Target, a bacterial restriction endonuclease: MKPLLQVRSINTDSLLDKIIEAIESVECKSYFSDHIGKSQSDQKEIVSRFQKAVCFSLANKITTAKWQLEYLPSTNARDSIDIFGQTESSVIAIELDKHRADQVAKKFVSRVAILPNTKVYFVSLCYPGTANMSKPETVKYFGYCSNLAQRMGNDYAGFSIE

Starting minibinder: NKMFLKLKGFLESFVLDRYLKNRGNGDDDDVSNEFKKQSKLLKKYIKAVKESVDSKNLSEKEKDKAFKKALKEAKKQIKKFAQ

Co-folded model of the target and the binder:
């Protein structure tokens, strides 16, 4: 069980490559082999531990970035960015979701709209949900997010954990 | 081994939590260098523990017990440093 890159923006970009490498290296089976059968509180704790594992990998691979968890972009934001990185010239936003295309699209739009006026690397990282959640639909929306990111001069990657 | 992965995750989370706590509280270069140093030492420690347990030709149940003991000891050491 590992993060599989489903979609990426088409630019050749060394920071995007490092982000992808760091995420692809994260061990997943200790988190997601049997999590669906657990209580909602237990599932939240599992996802919280996985979030830290992803951040640890990113911080090790991209040492020139400042990393935060649960970043609030300011103003009236109630929603935080799960993993947030800052370099001298860019920001990196990683959002963890189940395979829910509506949440993927909503978070992409709402987060990119309020992030600092600088280059954005946005990542959707989807972990297994219930059987009625559509991976193909979610991957389709990764494609939409990637297209929009490219039009804005940004970069995107969409992952599924399988 | 599931218990080994719990030990690894616990130690990585501890190193990350210290980094996140200290980020923005002072010299960011010092914080980053300390994180790199602790991450390197952590990787060496995790590798050594895994090799030590694997070298003993133990059953999976015995490996779980050994890694659980290591996790319990790691928690004790971290609790001492939090005082």
């Amino acid at each position: 069980m590992k993060p599989l890159l489903q979609v990426r923006s088409i630019n050749t970009d060394s920071l995007l490559d490092k982000i992808i490498e760091a995420i692809e290296s994260v061990e997943c089976k200790s988190y997601f082999s049997d999590h669906i059968g657990k209580s909602q509180s237990d599932q939240k704790e599992i996802v919280s531990r996985f979030q830290k594992a992803v951040c640890f990998s990113l911080a090790n691979k991209i040492t020139t970035a400042k990393w935060q968890l649960e970043y609030l972009p300011s103003t009236n934001a109630r929603d935080s960015i799960d993993i947030f990185g800052q370099t001298e010239s860019s920001v990196i936003a990683i959002e963890l979701d189940k395979h829910r295309a509506d949440q993927v699209a909503k978070k992409f739009v709402s987060r990119v709209a309020i992030l600092p006026n600088t280059k954005v690397y946005f990542v959707s990282l989807c972990y297994p949900g219930t059987a009625n959640m559509s991976k193909p639909e979610t991957v389709k929306y990764f494609g939409y997010c990637s297209n929009l990111a490219q039009r804005m001069g940004n970069d995107y990657a969409g992952f599924s954990i399988e | 081994n599931k218990m080994f992965l719990k030990l690894k995750g616990f130690l990585e989370s501890f190193v990350l939590d210290r980094y996140l706590k200290n980020r923005g509280n002072g010299d960011d270069d010092d914080v980053s260098n300390e994180f790199k140093k602790q991450s390197k030492l952590l990787k060496k420690y995790i590798k050594a523990v895994k090799e030590s347990v694997d070298s003993k030709n133990l059953s999976e149940k015995e490996k779980d017990k050994a890694f659980k003991k290591a996790l319990k000891e790691a928690k004790k050491q971290i609790k001492k440093f939090a005082q």

All structures and outcomes here are computed predictions, and real binding may differ.

## L5→R, S39→V

Should L5→R and S39→V be adopted, the target is predicted to be held about equally tightly. On binder helix 1, R5 adds a salt bridge to target E27 but gives up leucine's packing against S30. On helix 2, V39 rests on target F56, which serine only grazes. The changes may offset one another, and the starting design remains the current lead.

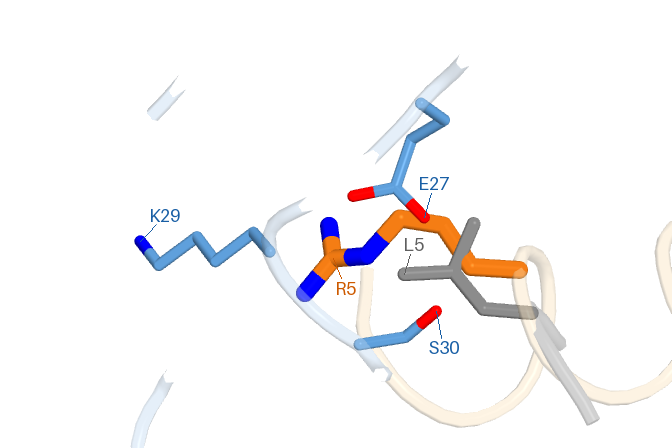
L5→R beside target E27, K29 and S30, with the old side chain gray, the new one orange and target residues blue. These views use one predicted model apiece and draw its polar contacts as dashes; the text follows the consensus of the predictions, so the two can differ.

## F35→Y, K43→I

For F35→Y with K43→I, the predicted call is greatly reduced binding. In the current lead, F35 on helix 2 lies against target F56, A59 and N60, while binder K43 just brushes N60. The mutant cannot be placed reliably and is dropped. Tyrosine's hydroxyl may fit poorly in that largely nonpolar patch, though K43→I could contribute.

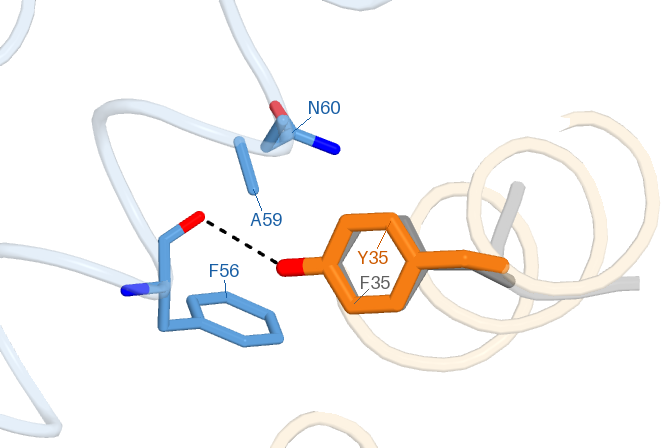
F35→Y with target F56, A59 and N60.

## V15→A, R23→L, S32→T, S39→D

The mutant carrying V15→A, R23→L, S32→T and S39→D seems, as modelled, to bind far less strongly than the current lead. No dependable pose emerges, and nothing is kept. Alanine shortens a side chain resting on target F56, and aspartate puts a charge near the same ring, both plausibly costly. Changes to binder R23, which lies against target K66, and binder S32, near target T63, cannot be separated from these.

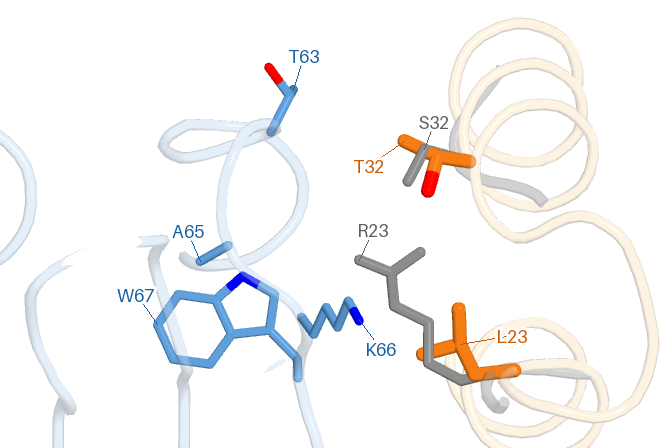
R23→L and S32→T laid onto the earlier pose, with target T63, A65, K66 and W67.

## L16→V, R23→T

Under L16→V and R23→T, the interface is expected to become stronger. Both smaller residues keep their partners: V16 on helix 1 meets target K52, C55 and F56, and T23 in the loop meets target K66. Elsewhere, binder D17 and S39 now pack against target K52 and F56, respectively, and binder K43 hydrogen-bonds to target N60. Less bulk may let the helices settle closer. Both mutations enter the current lead.

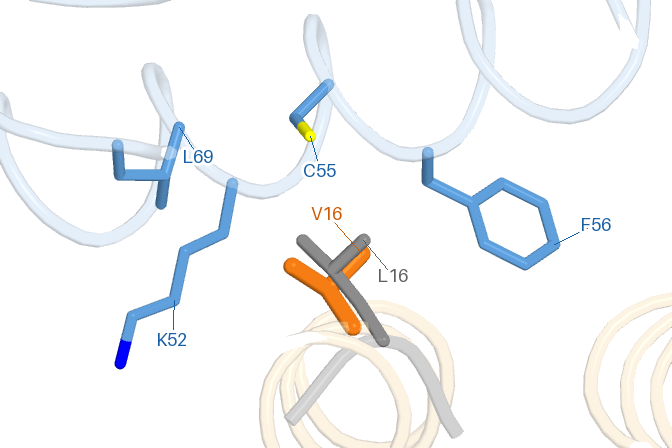
L16→V among target K52, C55, F56 and L69.

## K2→L, S13→E

Together, K2→L and S13→E boost predicted affinity. Both helix 1 positions previously make only glancing contact. L2 now leans on target K29 and S30, while E13 lies along target R49 and K52, forming a salt bridge with R49 and a hydrogen bond with Y31. A longer, acidic side chain plausibly suits this basic patch, although either mutation could supply the gain. Both are carried forward.

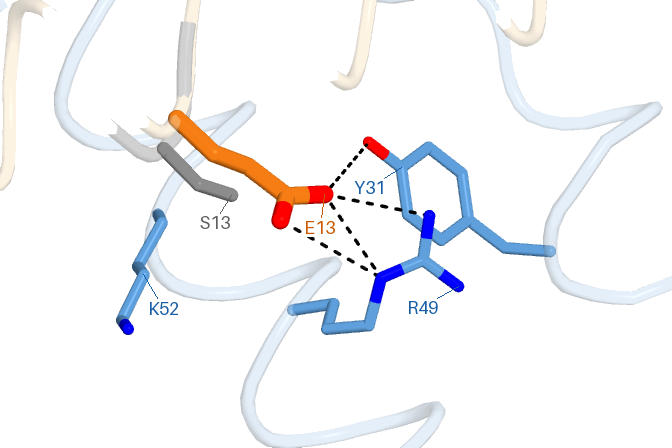
S13→E with target Y31, R49 and K52.

## D17→P

Should D17→P be adopted, the target is expected to be held far more weakly. Binder D17 packs against target K52 and forms a salt bridge with it, whereas the mutant has no credible bound arrangement. Proline removes the charge and lacks the backbone NH that a helix needs, so it probably distorts helix 1 as well. D17 stays.

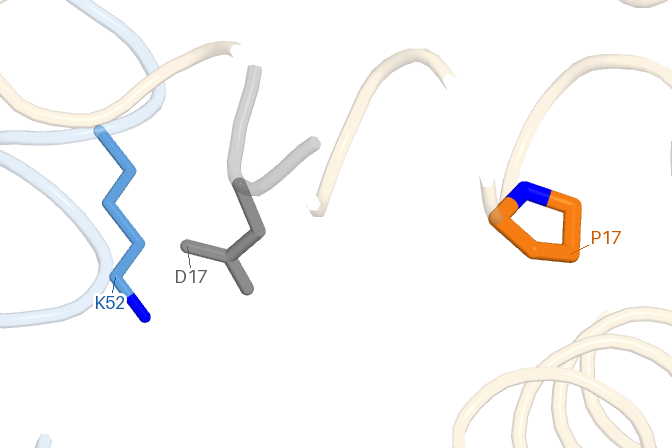
D17→P laid onto the earlier pose, beside target K52.

## L2→K, Y19→F

For L2→K with Y19→F, the prediction is sharply reduced binding. The mutant's placement is uncertain, and it is set aside. In the current lead, L2 touches target K29 and S30, while Y19 on helix 1 rests on target W67 and hydrogen-bonds to its backbone. Earlier designs dock with K2, so suspicion falls on the missing tyrosine hydroxyl, though the pair does not isolate it.

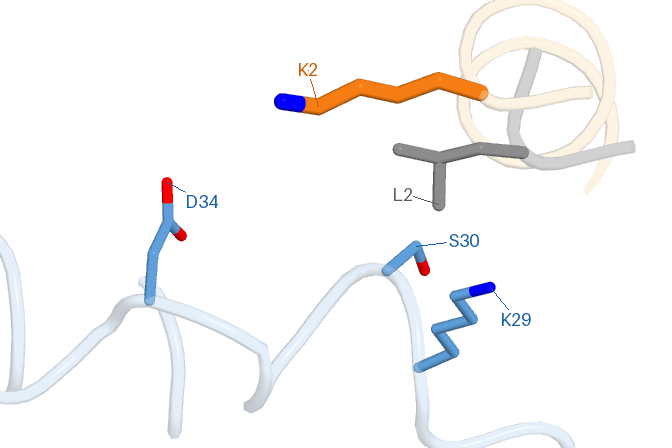
L2→K near target K29, S30 and D34.

## L20→M

The L20→M mutant appears in the prediction to bind more strongly than the current lead. At the end of helix 1, methionine keeps leucine's contacts with target Q68 and L69 and also reaches W67. Binder E13 gains packing against target Y31 too. A longer, unbranched side chain probably follows the surface of this target strand better. M20 joins the current lead.

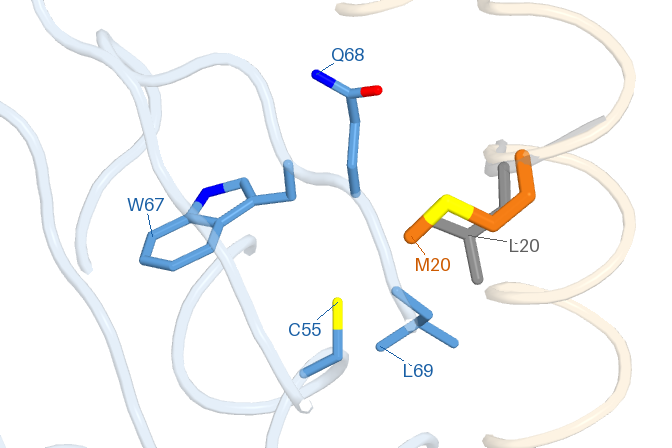
L20→M with target C55, W67, Q68 and L69.

## V16→L

Under V16→L, the modelled interface becomes weaker. Leucine touches the same target residues, K52, C55 and F56, but binder E13 loses its hydrogen bond and packing with target Y31, and binder D17 loses its packing on target K52. The larger side chain may prop helix 1 away from the surface, at its neighbours' expense. V16 is retained.

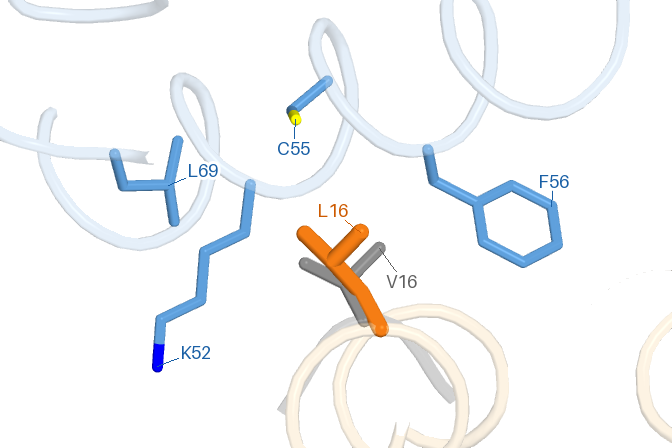
V16→L among target K52, C55, F56 and L69.

## V15→I

The V15→I mutation leaves predicted affinity about unchanged. Either branched, nonpolar residue on helix 1 sits against target F56, and the extra carbon finds no new partner. The current lead keeps V15.

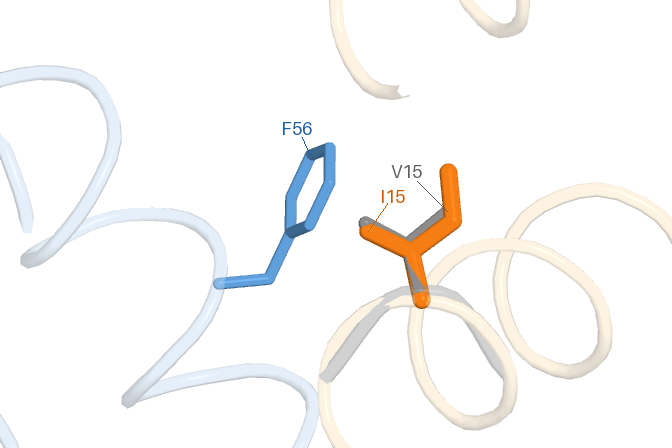
V15→I beside target F56.

## L2→I, E12→L, Y19→M, F35→H

Should L2→I, E12→L, Y19→M and F35→H be adopted, the predicted hold on the target is far weaker. There is no trustworthy pose, and none is kept. Methionine cannot reproduce binder Y19's hydrogen bond to the target W67 backbone, and histidine brings polarity to the patch around target F56 and A59. Either could matter, as could altered packing where binder L2 meets target K29 and S30, or binder E12 meets F56.

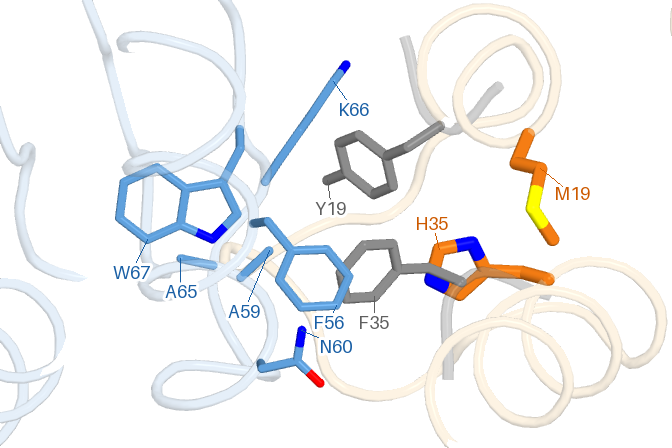
F35→H and Y19→M laid onto the earlier pose, with target F56, A59, N60, A65, K66 and W67.

## L2→W, G9→D, M20→F, L42→I

For L2→W, G9→D, M20→F and L42→I together, the computed call is much poorer binding. The mutant does not dock convincingly and is discarded. Rigid rings replace L2, beside target K29 and S30, and flexible M20, beside target W67 to L69. Aspartate adds charge near target Y31, and isoleucine reshapes a contact with target F56. Crowding is plausible, but no single cause can be assigned.

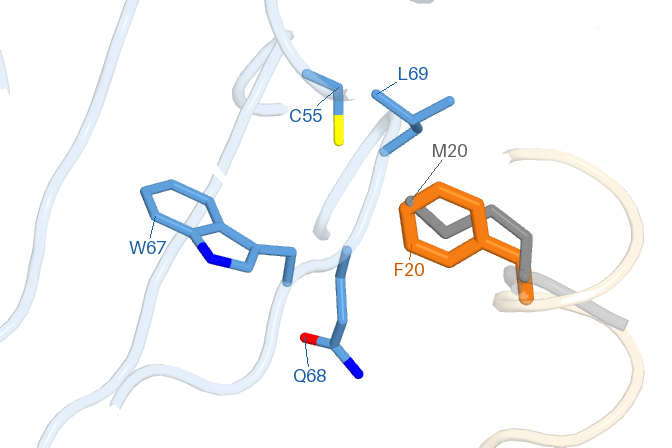
M20→F with target C55, W67, Q68 and L69.

## L2→H, M20→Q, K36→M, L42→Y

With L2→H, M20→Q, K36→M and L42→Y, the modelled mutant seems to bind far less strongly than the current lead. It does gain contacts: Q20 hydrogen-bonds to the backbone of target W67 and L69, M36 adds target N60, and T23 reaches target Q68. However, H2 scarcely reaches target S30, Q20 stops packing on W67, Y42 loses target F56, and E13 parts from target Y31. The new hydrogen bonds apparently cannot repay these losses, and the current lead stands.

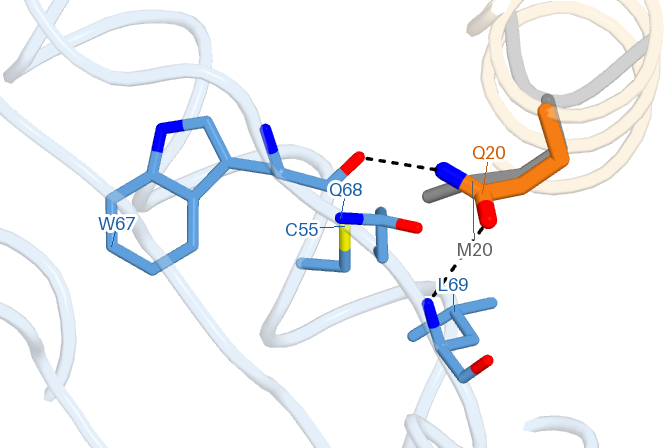
M20→Q with target C55, W67, Q68 and L69.

## V15→I, T23→R, I78→A, F81→I

Under V15→I, T23→R, I78→A and F81→I, the interface is predicted to become stronger. In the loop, threonine's packing on target K66 gives way to arginine's hydrogen bonds with the backbone of target T64 and A65. The pose shifts: binder L2 moves from target K29 and S30 to D42 and E45, and binder L5 from target E27 to S30. I15 still meets target F56.

Positions 78 and 81 on helix 3 make no consistent target contact before or after, but might alter how the binder's helices pack. Arginine's reach may help, yet the starting design has R23 without these bonds, so credit belongs to the combination. All four are carried forward.

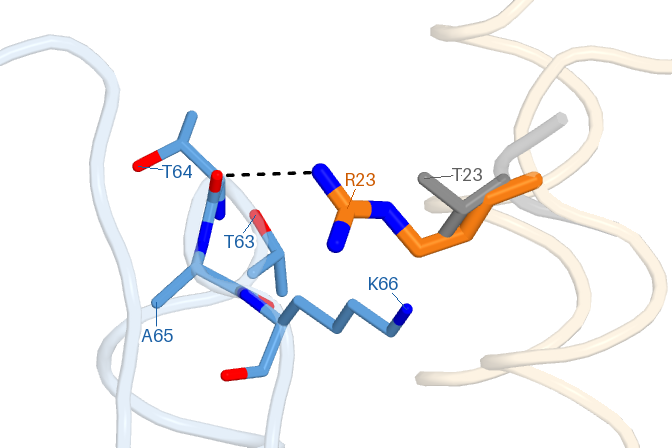
T23→R with the old binder laid onto the new pose, beside target T63, T64, A65 and K66.

## N33→K, L41→E

The N33→K and L41→E mutations make little difference to computed affinity. Neither helix 2 position engages the target steadily in either form, which may explain the tolerance for charge. Binder I15 loses contact with target F56 at no evident cost. The mutations are not retained.

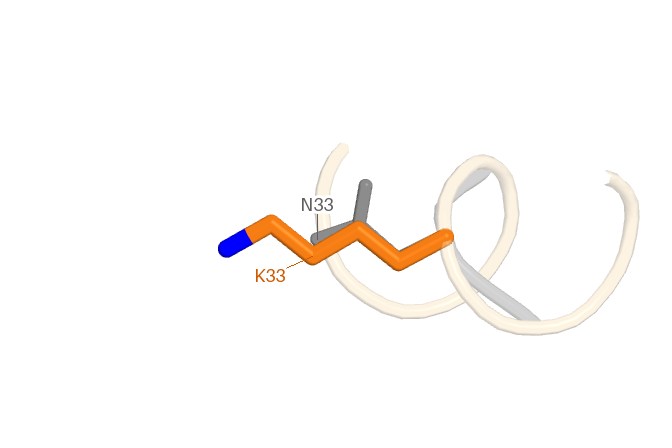
N33→K, with no target residue near enough to be drawn.

## K6→R, K8→R, E12→K, R23→G

Should K6→R, K8→R, E12→K and R23→G be adopted, the target is predicted to be held much more weakly. The binder takes a different pose. Position 6 loses its packing on target E45 and R49, position 8 its hydrogen bond to target Y31, and position 12 its contact with target A53, though not F56. Glycine cannot replace R23's bonds to the target loop. Extra positive charge near target R49 and K52 may compound these losses. None is kept.

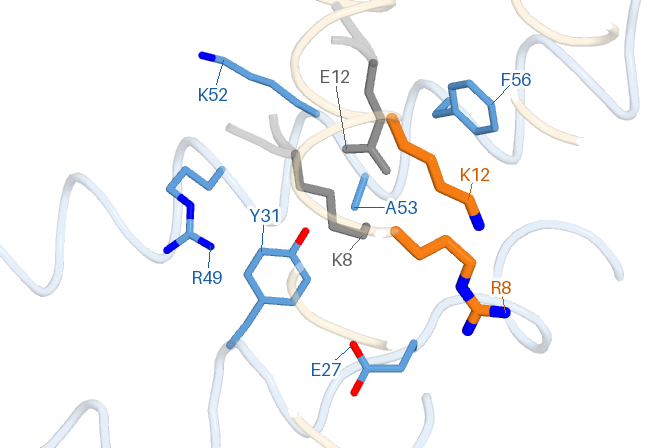
E12→K and K8→R with target E27, Y31, R49, K52, A53 and F56.

## F35→H

For F35→H alone, the predicted call is a large loss of binding. Binder F35 lies against target A59 and N60, and with histidine there the complex cannot be modelled with confidence. The smaller, more polar ring probably covers this patch poorly, and it may also account for the earlier loss in the mutant containing F35→H. F35 stays.

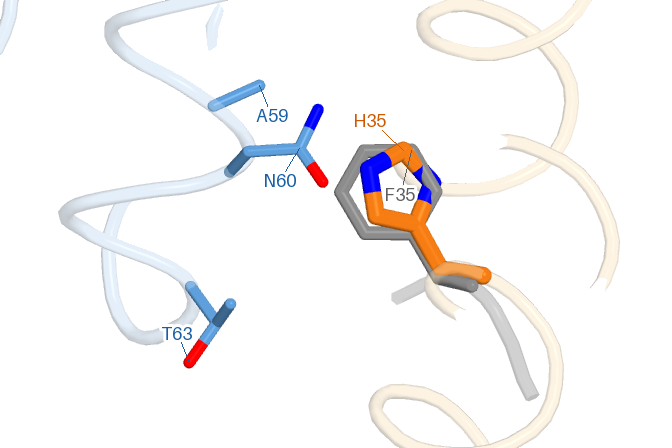
F35→H laid onto the earlier pose, with target A59, N60 and T63.

## What the predictions favor

The best design overall: NLMFLKLKGFLEEFIVDRYMKNRGNGDDDDVSNEFKKQSKLLKKYIKAVKESVDSKNLSEKEKDKAFKKALKEAKKQAKKIAQ

It carries K2→L, S13→E, V15→I, L16→V, L20→M, I78→A and F81→I, with position 23 back to arginine. Its interface is modelled with confidence, and it is predicted to bind far better than the starting design.

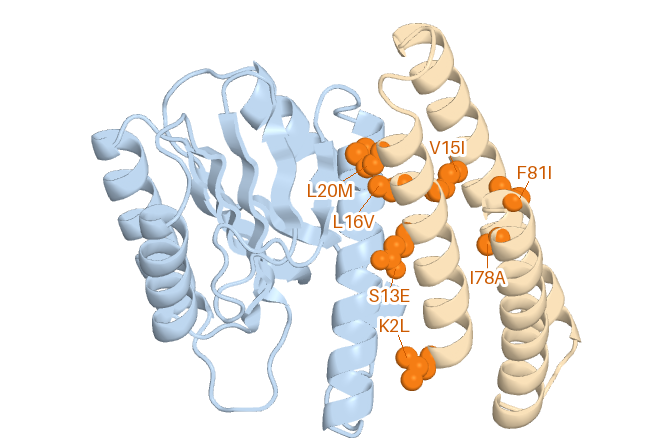
The final complex, with the target pale blue, the binder pale orange and side chains that differ from the start as orange spheres.

The predictions favor a largely nonpolar cover over target F56 and A59, supplied by binder I15, V16, F35 and L42. Single mutations give the firmest guidance: valine over leucine at 16, phenylalanine over histidine at 35, either valine or isoleucine at 15, and flexible methionine over leucine at 20, which ends up against target K66 and W67.

Around that core, they favor polar side chains with enough reach to find a partner. In the final pose, binder E13 forms a salt bridge with target K52, binder K8 and S39 hydrogen-bond to target Y31 and N60, respectively, and binder Y19 and R23 bond to the backbone of the target's T63 to A65 loop. Leucines at binder positions 2 and 5 extend the packing along helix 1. These preferences rest on contacts and combined mutations, so they are less certain.

The predictions argue most directly against proline at binder position 17, histidine at 35 and extra bulk at 16. More tentatively, they disfavor removing the Y19 hydroxyl, placing aromatic rings at 2, 20 or 42, adding positive charge opposite target R49 and K52, and trading nonpolar packing for extra hydrogen bonds.